# Shaping a Minibinder Against a Gordonia ArsR Family Regulator

The target was a putative ArsR family transcriptional regulator from Gordonia. Its site was a largely helical surface, bordered by strands and a loop, that mixed nonpolar side chains with polar and charged ones.

Target sequence: MYAHDEVRGWGAQGPSDDVIDAASVLLRMLADPTRMRILWLLGRREYDVATLAEDLQTARPAVSQHLAKLKLAGLVQSSKDGRRSVYSLRGLHLHELLTEVFSAADHQANALPDHRYNASMSPGRGRAG

Starting minibinder, 67 residues: SREERIERFKEKFKYYARKFLKEAGDLDDEADEEVEFAAELIEEIMEANPGYTEEDLKNLAKNFAGV

Every structure and binding outcome here came from computation, and nothing was measured.

At the start, binder Phe13 in helix 1, Ala38, Leu41 and Ile45 in helix 2, and Leu60 and Phe64 in helix 3 surrounded target Leu72. Binder Asp28 and Glu34 formed salt bridges with target Lys80 and Lys71, respectively. Each candidate was made from, and compared with, the best design so far, called the working design.

## Candidate 1

Binder helix 2 received Phe37 to Tyr and Ala48 to Val. The phenylalanine had rested on target Ser64, Gln65 and Ala68, while the alanine had grazed Arg28. The pair was predicted to be strongly advantageous and became the working design.

Tyr37 retained target Ser64 and Gln65, and Val48 packed against target Asp21 and Arg28. Binder Asn49 also reached that aspartate, although binder Ile45 left target Leu72. Valine's extra bulk may have filled a gap, but neither mutation was tested alone.

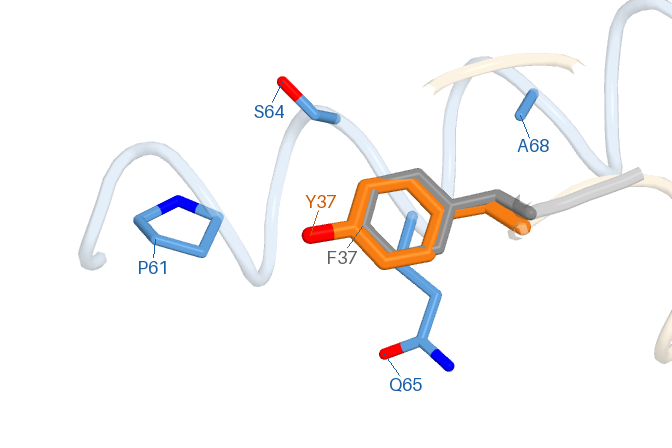
Phe37 to Tyr, with the old side chain gray, the new one orange, and target Pro61, Ser64, Gln65 and Ala68 blue. Dashes in these pictures mark polar contacts in a single prediction; the discussion ignores those that don't recur across predictions.

## Candidate 2

Lys22 to Arg in binder helix 1 accompanied Leu41 to Gly and Glu44 to Asp in helix 2. Only the leucine had made steady contacts, with target Met29, Lys69 and Leu72. Predicted to be advantageous, the set was carried forward.

Arg22 had no steady partner and Gly41 scarcely reached the target, but Asp44 met target Arg28 and formed a salt bridge with Lys69. Binder Ile42 and Ile45 settled onto target Leu72. Removing the leucine side chain may have let the helix sit closer.

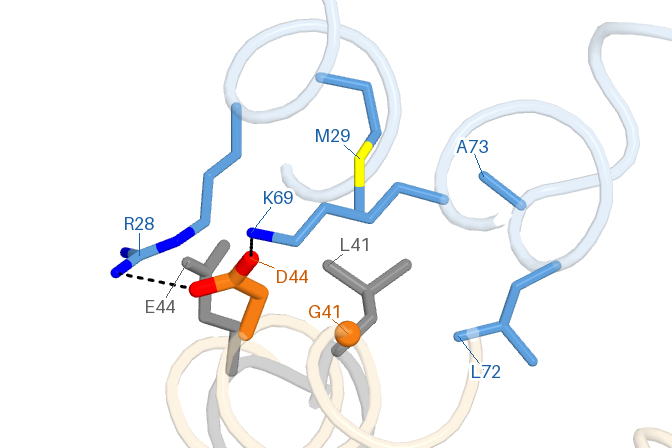
Leu41 to Gly and Glu44 to Asp beside target Arg28, Met29, Lys69 and Leu72.

## Candidate 3

Ala38 to Ile enlarged a helix 2 residue that lay against target Ala68 and Leu72. The mutation was predicted to be severely damaging and was discarded. The binder could no longer be placed reliably, suggesting that the space around alanine's methyl group could not hold a branched side chain.

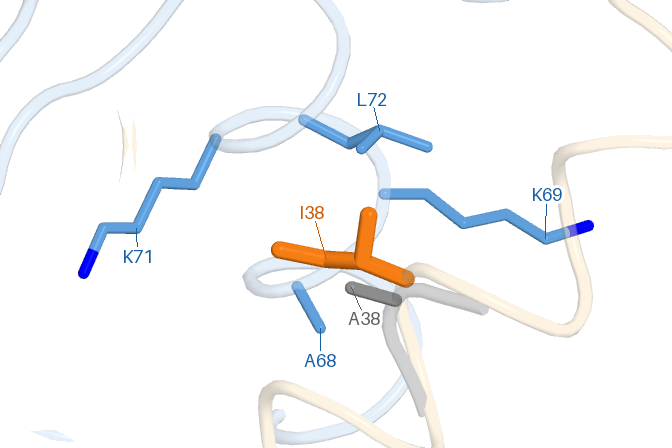
Ala38 to Ile, overlaid on the earlier pose, with target Ala68, Lys69, Lys71 and Leu72.

## Candidate 4

Ile6 to Val shortened a helix 1 residue with no steady target contact. It was predicted to be tolerated, without gain, so the working design stood. Valine likewise stayed off the target and probably preserved the local nonpolar character.

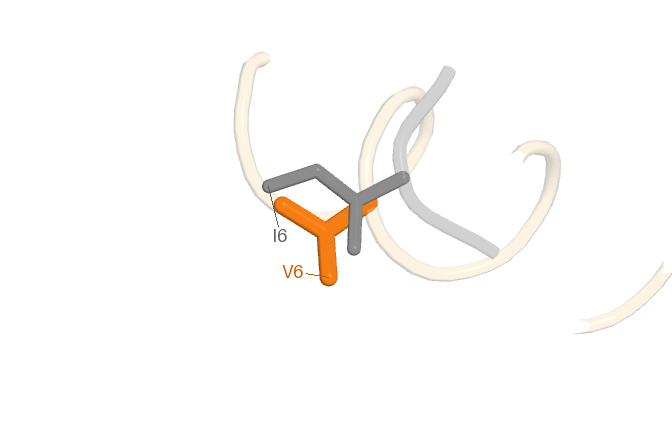
Ile6 to Val, with no target residue near enough to draw.

## Candidate 5

Arg22 to Lys restored the original residue at a helix 1 position lacking a target partner. The prediction was neutral, and arginine stayed. Lysine found no partner either, implying that the gain in candidate 2 came from its helix 2 mutations.

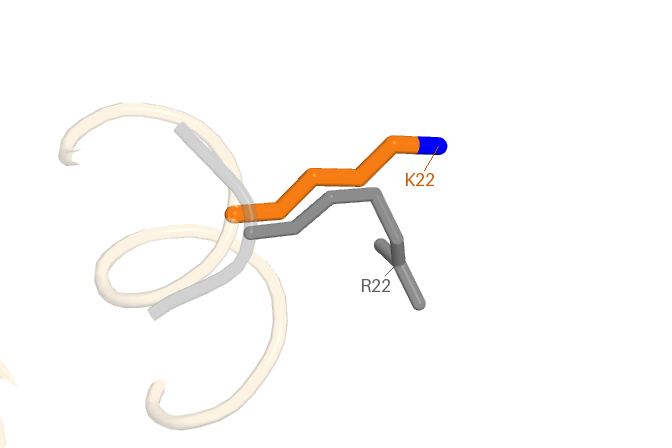
Arg22 to Lys, with no target residue nearby.

## Candidate 6

Ile42 to Tyr replaced a helix 2 side chain packed against target Leu72. It was rejected as highly damaging in the prediction. Tyrosine still touched that leucine, but binder Ala38 lost target Ala68. The larger ring may have disturbed the seating of the helix.

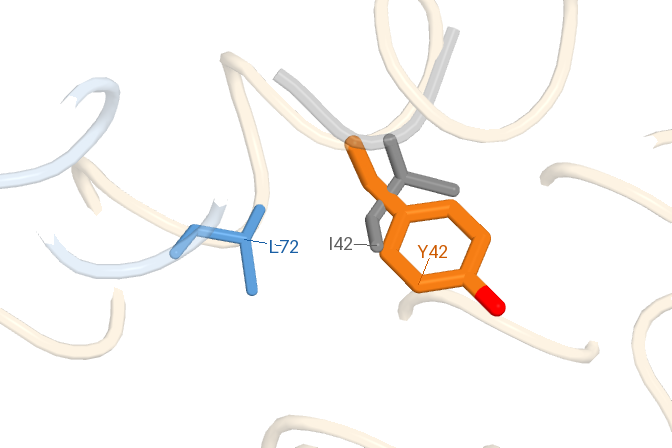
Ile42 to Tyr beside target Leu72.

## Candidate 7

Tyr37 to Leu and Gly41 to Gln altered helix 2, where tyrosine had touched target Ser64 and Gln65, and glycine had skimmed Lys69 and Leu72. The pair was predicted to be severely damaging and was dropped.

Leu37 added target Ala68, and Gln41 pressed against target Lys69 and Leu72. Despite further gains at target Ser85 and Tyr87, binder Ala38 and Ile42 lost packing and Asp44 lost its salt bridge. Bulk at position 41 plausibly displaced more useful interactions.

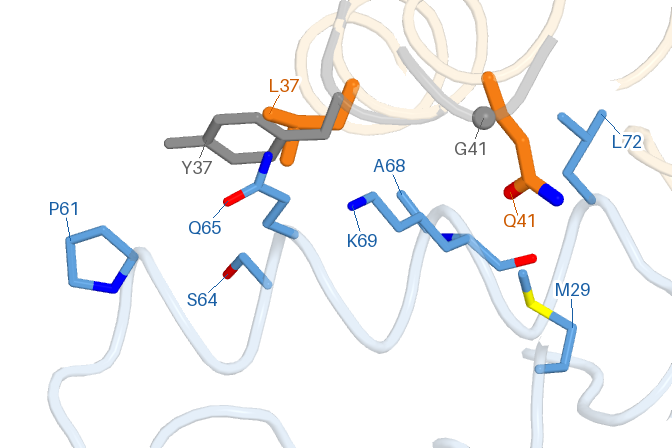
Tyr37 to Leu and Gly41 to Gln near target Ser64, Gln65, Ala68, Lys69 and Leu72.

## Candidate 8

Ala38 to Thr in helix 2 came with Asn49 to His in the following loop. Alanine had contacted target Ala68 and Leu72, and asparagine target Asp21. Predicted to be very damaging, the pair was not kept. No dependable bound arrangement emerged. Crowding by branched threonine would echo candidate 3, although histidine may have contributed.

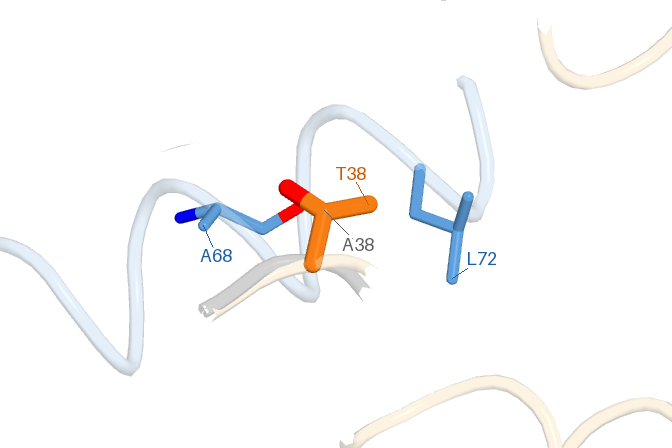
Ala38 to Thr, overlaid on the earlier pose, with target Ala68 and Leu72.

## Candidate 9

Tyr37 to Asp and Val48 to Asp in helix 2 joined Phe64 to Trp in helix 3. On the target, tyrosine had touched Ser64 and Gln65; valine, Ser24, Val25 and Arg28; and phenylalanine, Lys71 and Leu72. The combination was predicted to be severely damaging and was discarded. The binder's placement became uncertain, perhaps through lost nonpolar packing, crowding by tryptophan, or both.

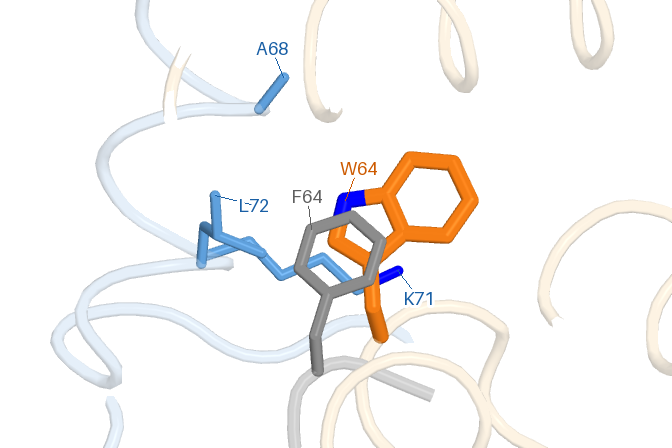
Phe64 to Trp with target Ala68, Lys71 and Leu72.

## Candidate 10

Helix 2 received Asp44 to Glu and Val48 to Asp. The old aspartate had engaged target Arg28 and Lys69, while valine had covered Ser24, Val25 and Arg28. The predicted effect was damaging, leaving the working design unchanged.

Glu44 formed salt bridges with target Arg35 and Lys69, touched Met29 and made a backbone hydrogen bond with Arg28. Binder Asp48 held no steady contact, so the lost valine packing probably outweighed these additions.

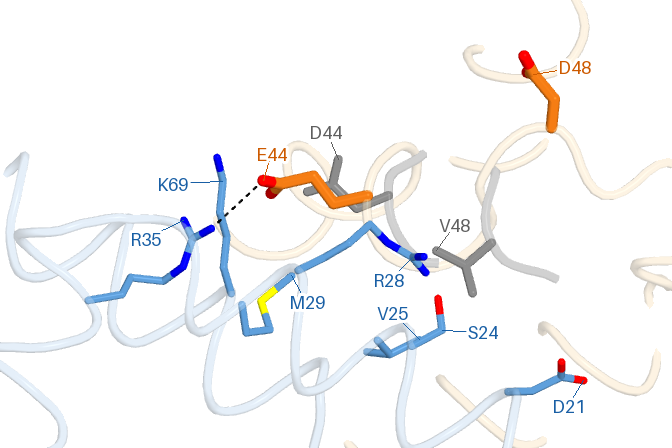
Asp44 to Glu and Val48 to Asp among target Ser24, Val25, Arg28, Met29, Arg35 and Lys69.

## Candidate 11

Glu3 to Gln and Tyr15 to Glu in helix 1, with Asp26 to Glu in a loop, changed binder residues without steady target contacts. They were predicted to be tolerated but were not adopted. The replacements also stayed outside the interface, which likely explained their lack of effect.

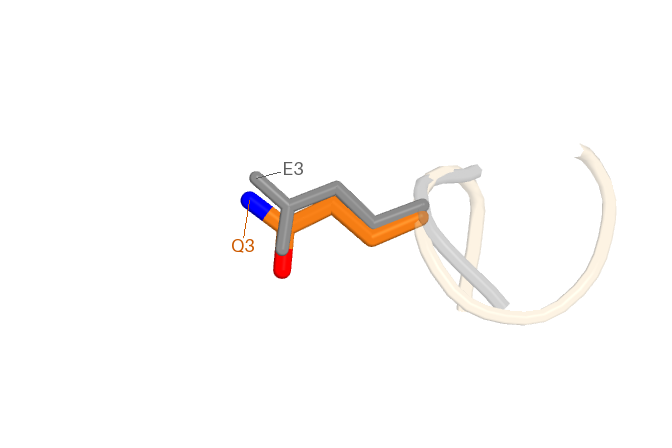
Glu3 to Gln, with no target residue within drawing range.

## Candidate 12

Tyr37 to Asn removed the helix 2 ring lying on target Ser64 and Gln65. In the prediction it was tolerated, with no advantage, and tyrosine remained. Asparagine touched only target Gln65, suggesting that the ring was dispensable beside this polar patch.

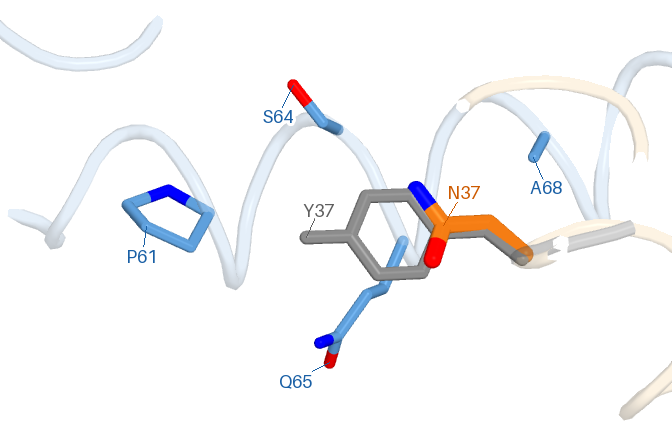
Tyr37 to Asn near target Pro61, Ser64, Gln65 and Ala68.

## Candidate 13

Ala24 to Lys in binder helix 1 accompanied Tyr37 to Asp and Val48 to Asp in helix 2. Alanine had lacked a partner, tyrosine had met target Ser64 and Gln65, and valine target Ser24, Val25 and Arg28. The set was predicted to be highly damaging and was dropped.

The new lysine stayed free, and Asp37 only brushed the target. Asp48 formed a salt bridge with target Arg28 while binder Glu47 lost its own, apparently exchanging one ion pair for another at the cost of packing.

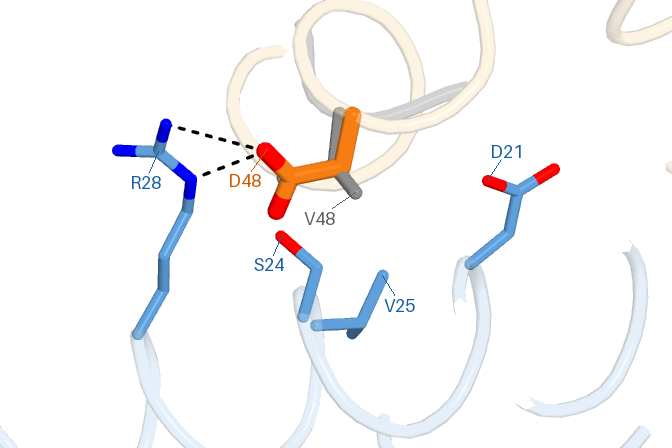
Val48 to Asp beside target Asp21, Ser24, Val25 and Arg28.

## Candidate 14

Glu30 to Ser and Ala38 to Val both fell in helix 2. Glutamate had paired with target Lys80, and alanine had fitted against Ala68 and Leu72. The candidate was rejected, its predicted effect being severely damaging. No reliable complex emerged. Branching at position 38 was again a likely cause, though removing the salt bridge could also have mattered.

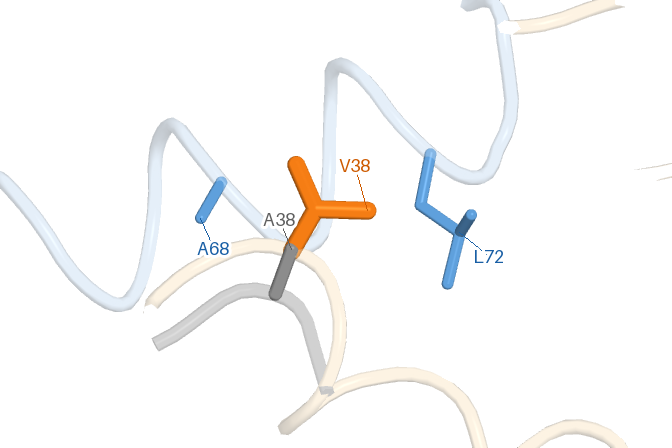
Ala38 to Val with target Ala68 and Leu72.

## Candidate 15

Gly41 to Met in helix 2 was paired with Leu60 to Met in helix 3. Glycine had grazed target Lys69 and Leu72, and leucine had rested on the latter. Together they were predicted to be very damaging and were not retained.

Both methionines touched target Leu72, and Met41 also reached target Met29 and Lys69. However, binder Ile42 lost its packing and Glu47 its salt bridge, as though Met41 had propped the helix away.

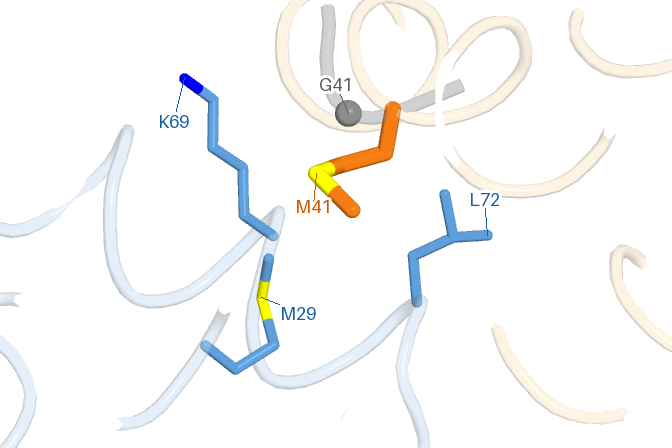
Gly41 to Met beside target Met29, Lys69 and Leu72.

## Candidate 16

Helix 2 received Tyr37 to Arg, Asp44 to Ala and Ile45 to Arg. On the target, tyrosine had contacted Ser64 and Gln65; aspartate, Arg28 and Lys69; and isoleucine, Val25 and Leu72. Predicted to be severely damaging, the trio was discarded.

Arg37 kept tyrosine's partners, Ala44 had none, and Arg45 hydrogen-bonded to the backbone of target Leu72. Binder Glu47 lost its salt bridge. A more positive helix probably suited this basic surface poorly, compounding the lost nonpolar packing.

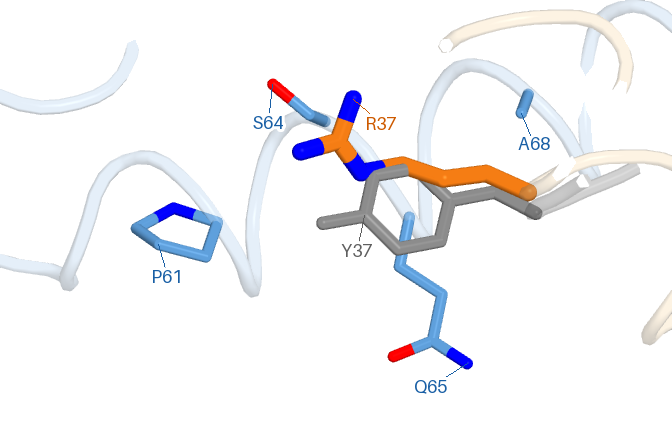
Tyr37 to Arg near target Pro61, Ser64, Gln65 and Ala68.

## Candidate 17

Asn49 to Ile changed the binder loop residue resting on target Asp21. It was predicted to be advantageous and entered the working design. Isoleucine kept that contact and added target Val25, probably extending the nonpolar patch formed by binder Ile45 and Val48.

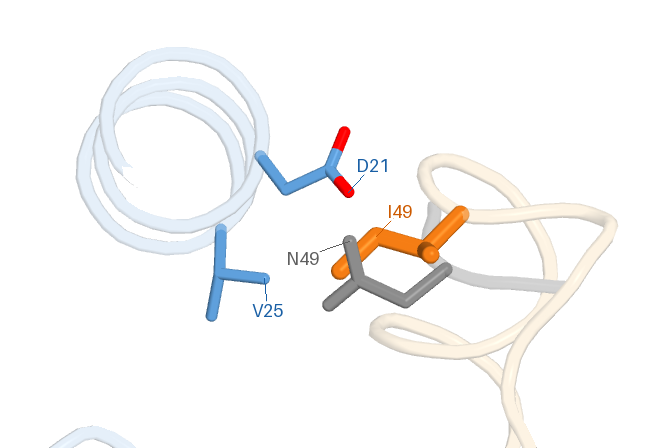
Asn49 to Ile beside target Asp21 and Val25.

## Candidate 18

Gly41 to Met and Asp44 to Trp in helix 2 joined Leu60 to Trp in helix 3. Glycine had skimmed target Met29, Lys69 and Leu72, aspartate had paired with Arg28 and Lys69, and leucine had touched Leu72. The set was predicted to be highly damaging and was dropped.

All the replacements found packing, Trp44 against target Val25, Arg28 and Met29. Yet the aspartate's salt bridges vanished, and binder Glu34, Ile42 and Ile45 lost contacts, suggesting an overfilled interface.

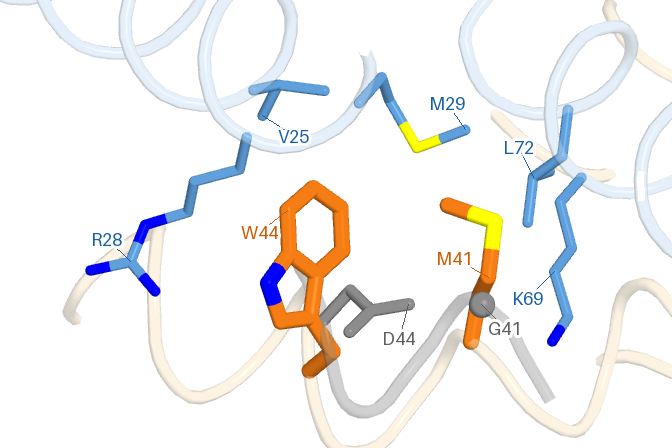
Asp44 to Trp and Gly41 to Met among target Val25, Arg28, Met29, Lys69 and Leu72.

## Candidate 19

Phe13 to Ser in helix 1 came with Tyr37 to Glu in helix 2 and Ile49 to Met in the loop. On the target, phenylalanine had touched Leu72; tyrosine, Ser64 and Gln65; and isoleucine, Asp21 and Val25. The predicted effect was severely damaging, and the working design stood.

Glu37 and Met49 kept their predecessors' partners, with glutamate adding a hydrogen bond to target Ser64, but binder Ser13 made no steady contact. Opening the nonpolar cluster was a plausible cause, though it was not tested alone.

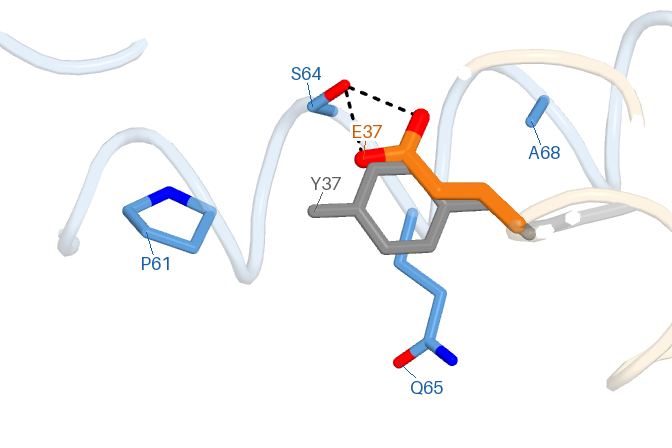
Tyr37 to Glu near target Pro61, Ser64, Gln65 and Ala68.

## What the predictions favored

Candidate 17 was the best overall and was predicted to be far better than the start. It carried Lys22 to Arg, Phe37 to Tyr, Leu41 to Gly, Glu44 to Asp, Ala48 to Val and Asn49 to Ile.

Final sequence: SREERIERFKEKFKYYARKFLREAGDLDDEADEEVEYAAEGIEDIMEVIPGYTEEDLKNLAKNFAGV

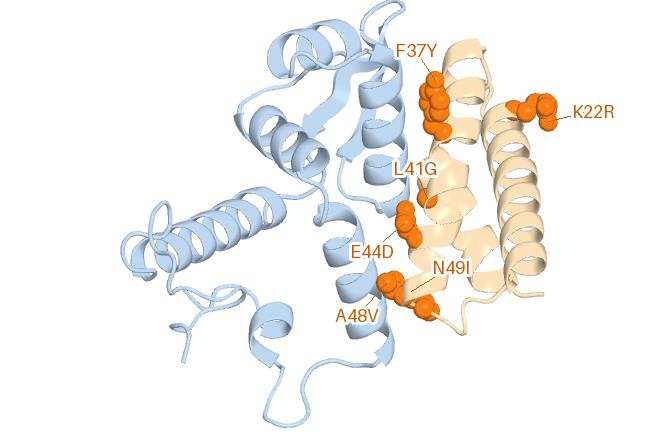
The final complex, with the target pale blue, the binder pale orange, and side chains differing from the start as orange spheres.

The predictions favored a nonpolar enclosure for target Leu72, supplied in the confidently modelled final interface by binder Phe13, Ala38, Ile42, Ile45, Leu60 and Phe64. Branched aliphatic residues at binder positions 45, 48 and 49 covered target Val25. Around this core, acidic binder residues met basic target ones: Asp28 and Glu30 paired with target Lys80, Glu34 with target Lys71, Asp44 with target Arg28 and Lys69, and Glu47 with target Arg28.

Binder helix 2 fared best with small residues at its center, alanine at 38 and glycine at 41, while position 37 accepted tyrosine or asparagine. The clearest mutations to avoid were Ala38 to Ile and Ile42 to Tyr. Combined mutations also argued, less directly, against other branched residues at 38, long side chains at 41, aspartate at 48, and losing binder Phe13, Asp44 or Ile45. Added contacts tended not to help when they displaced existing packing and salt bridges.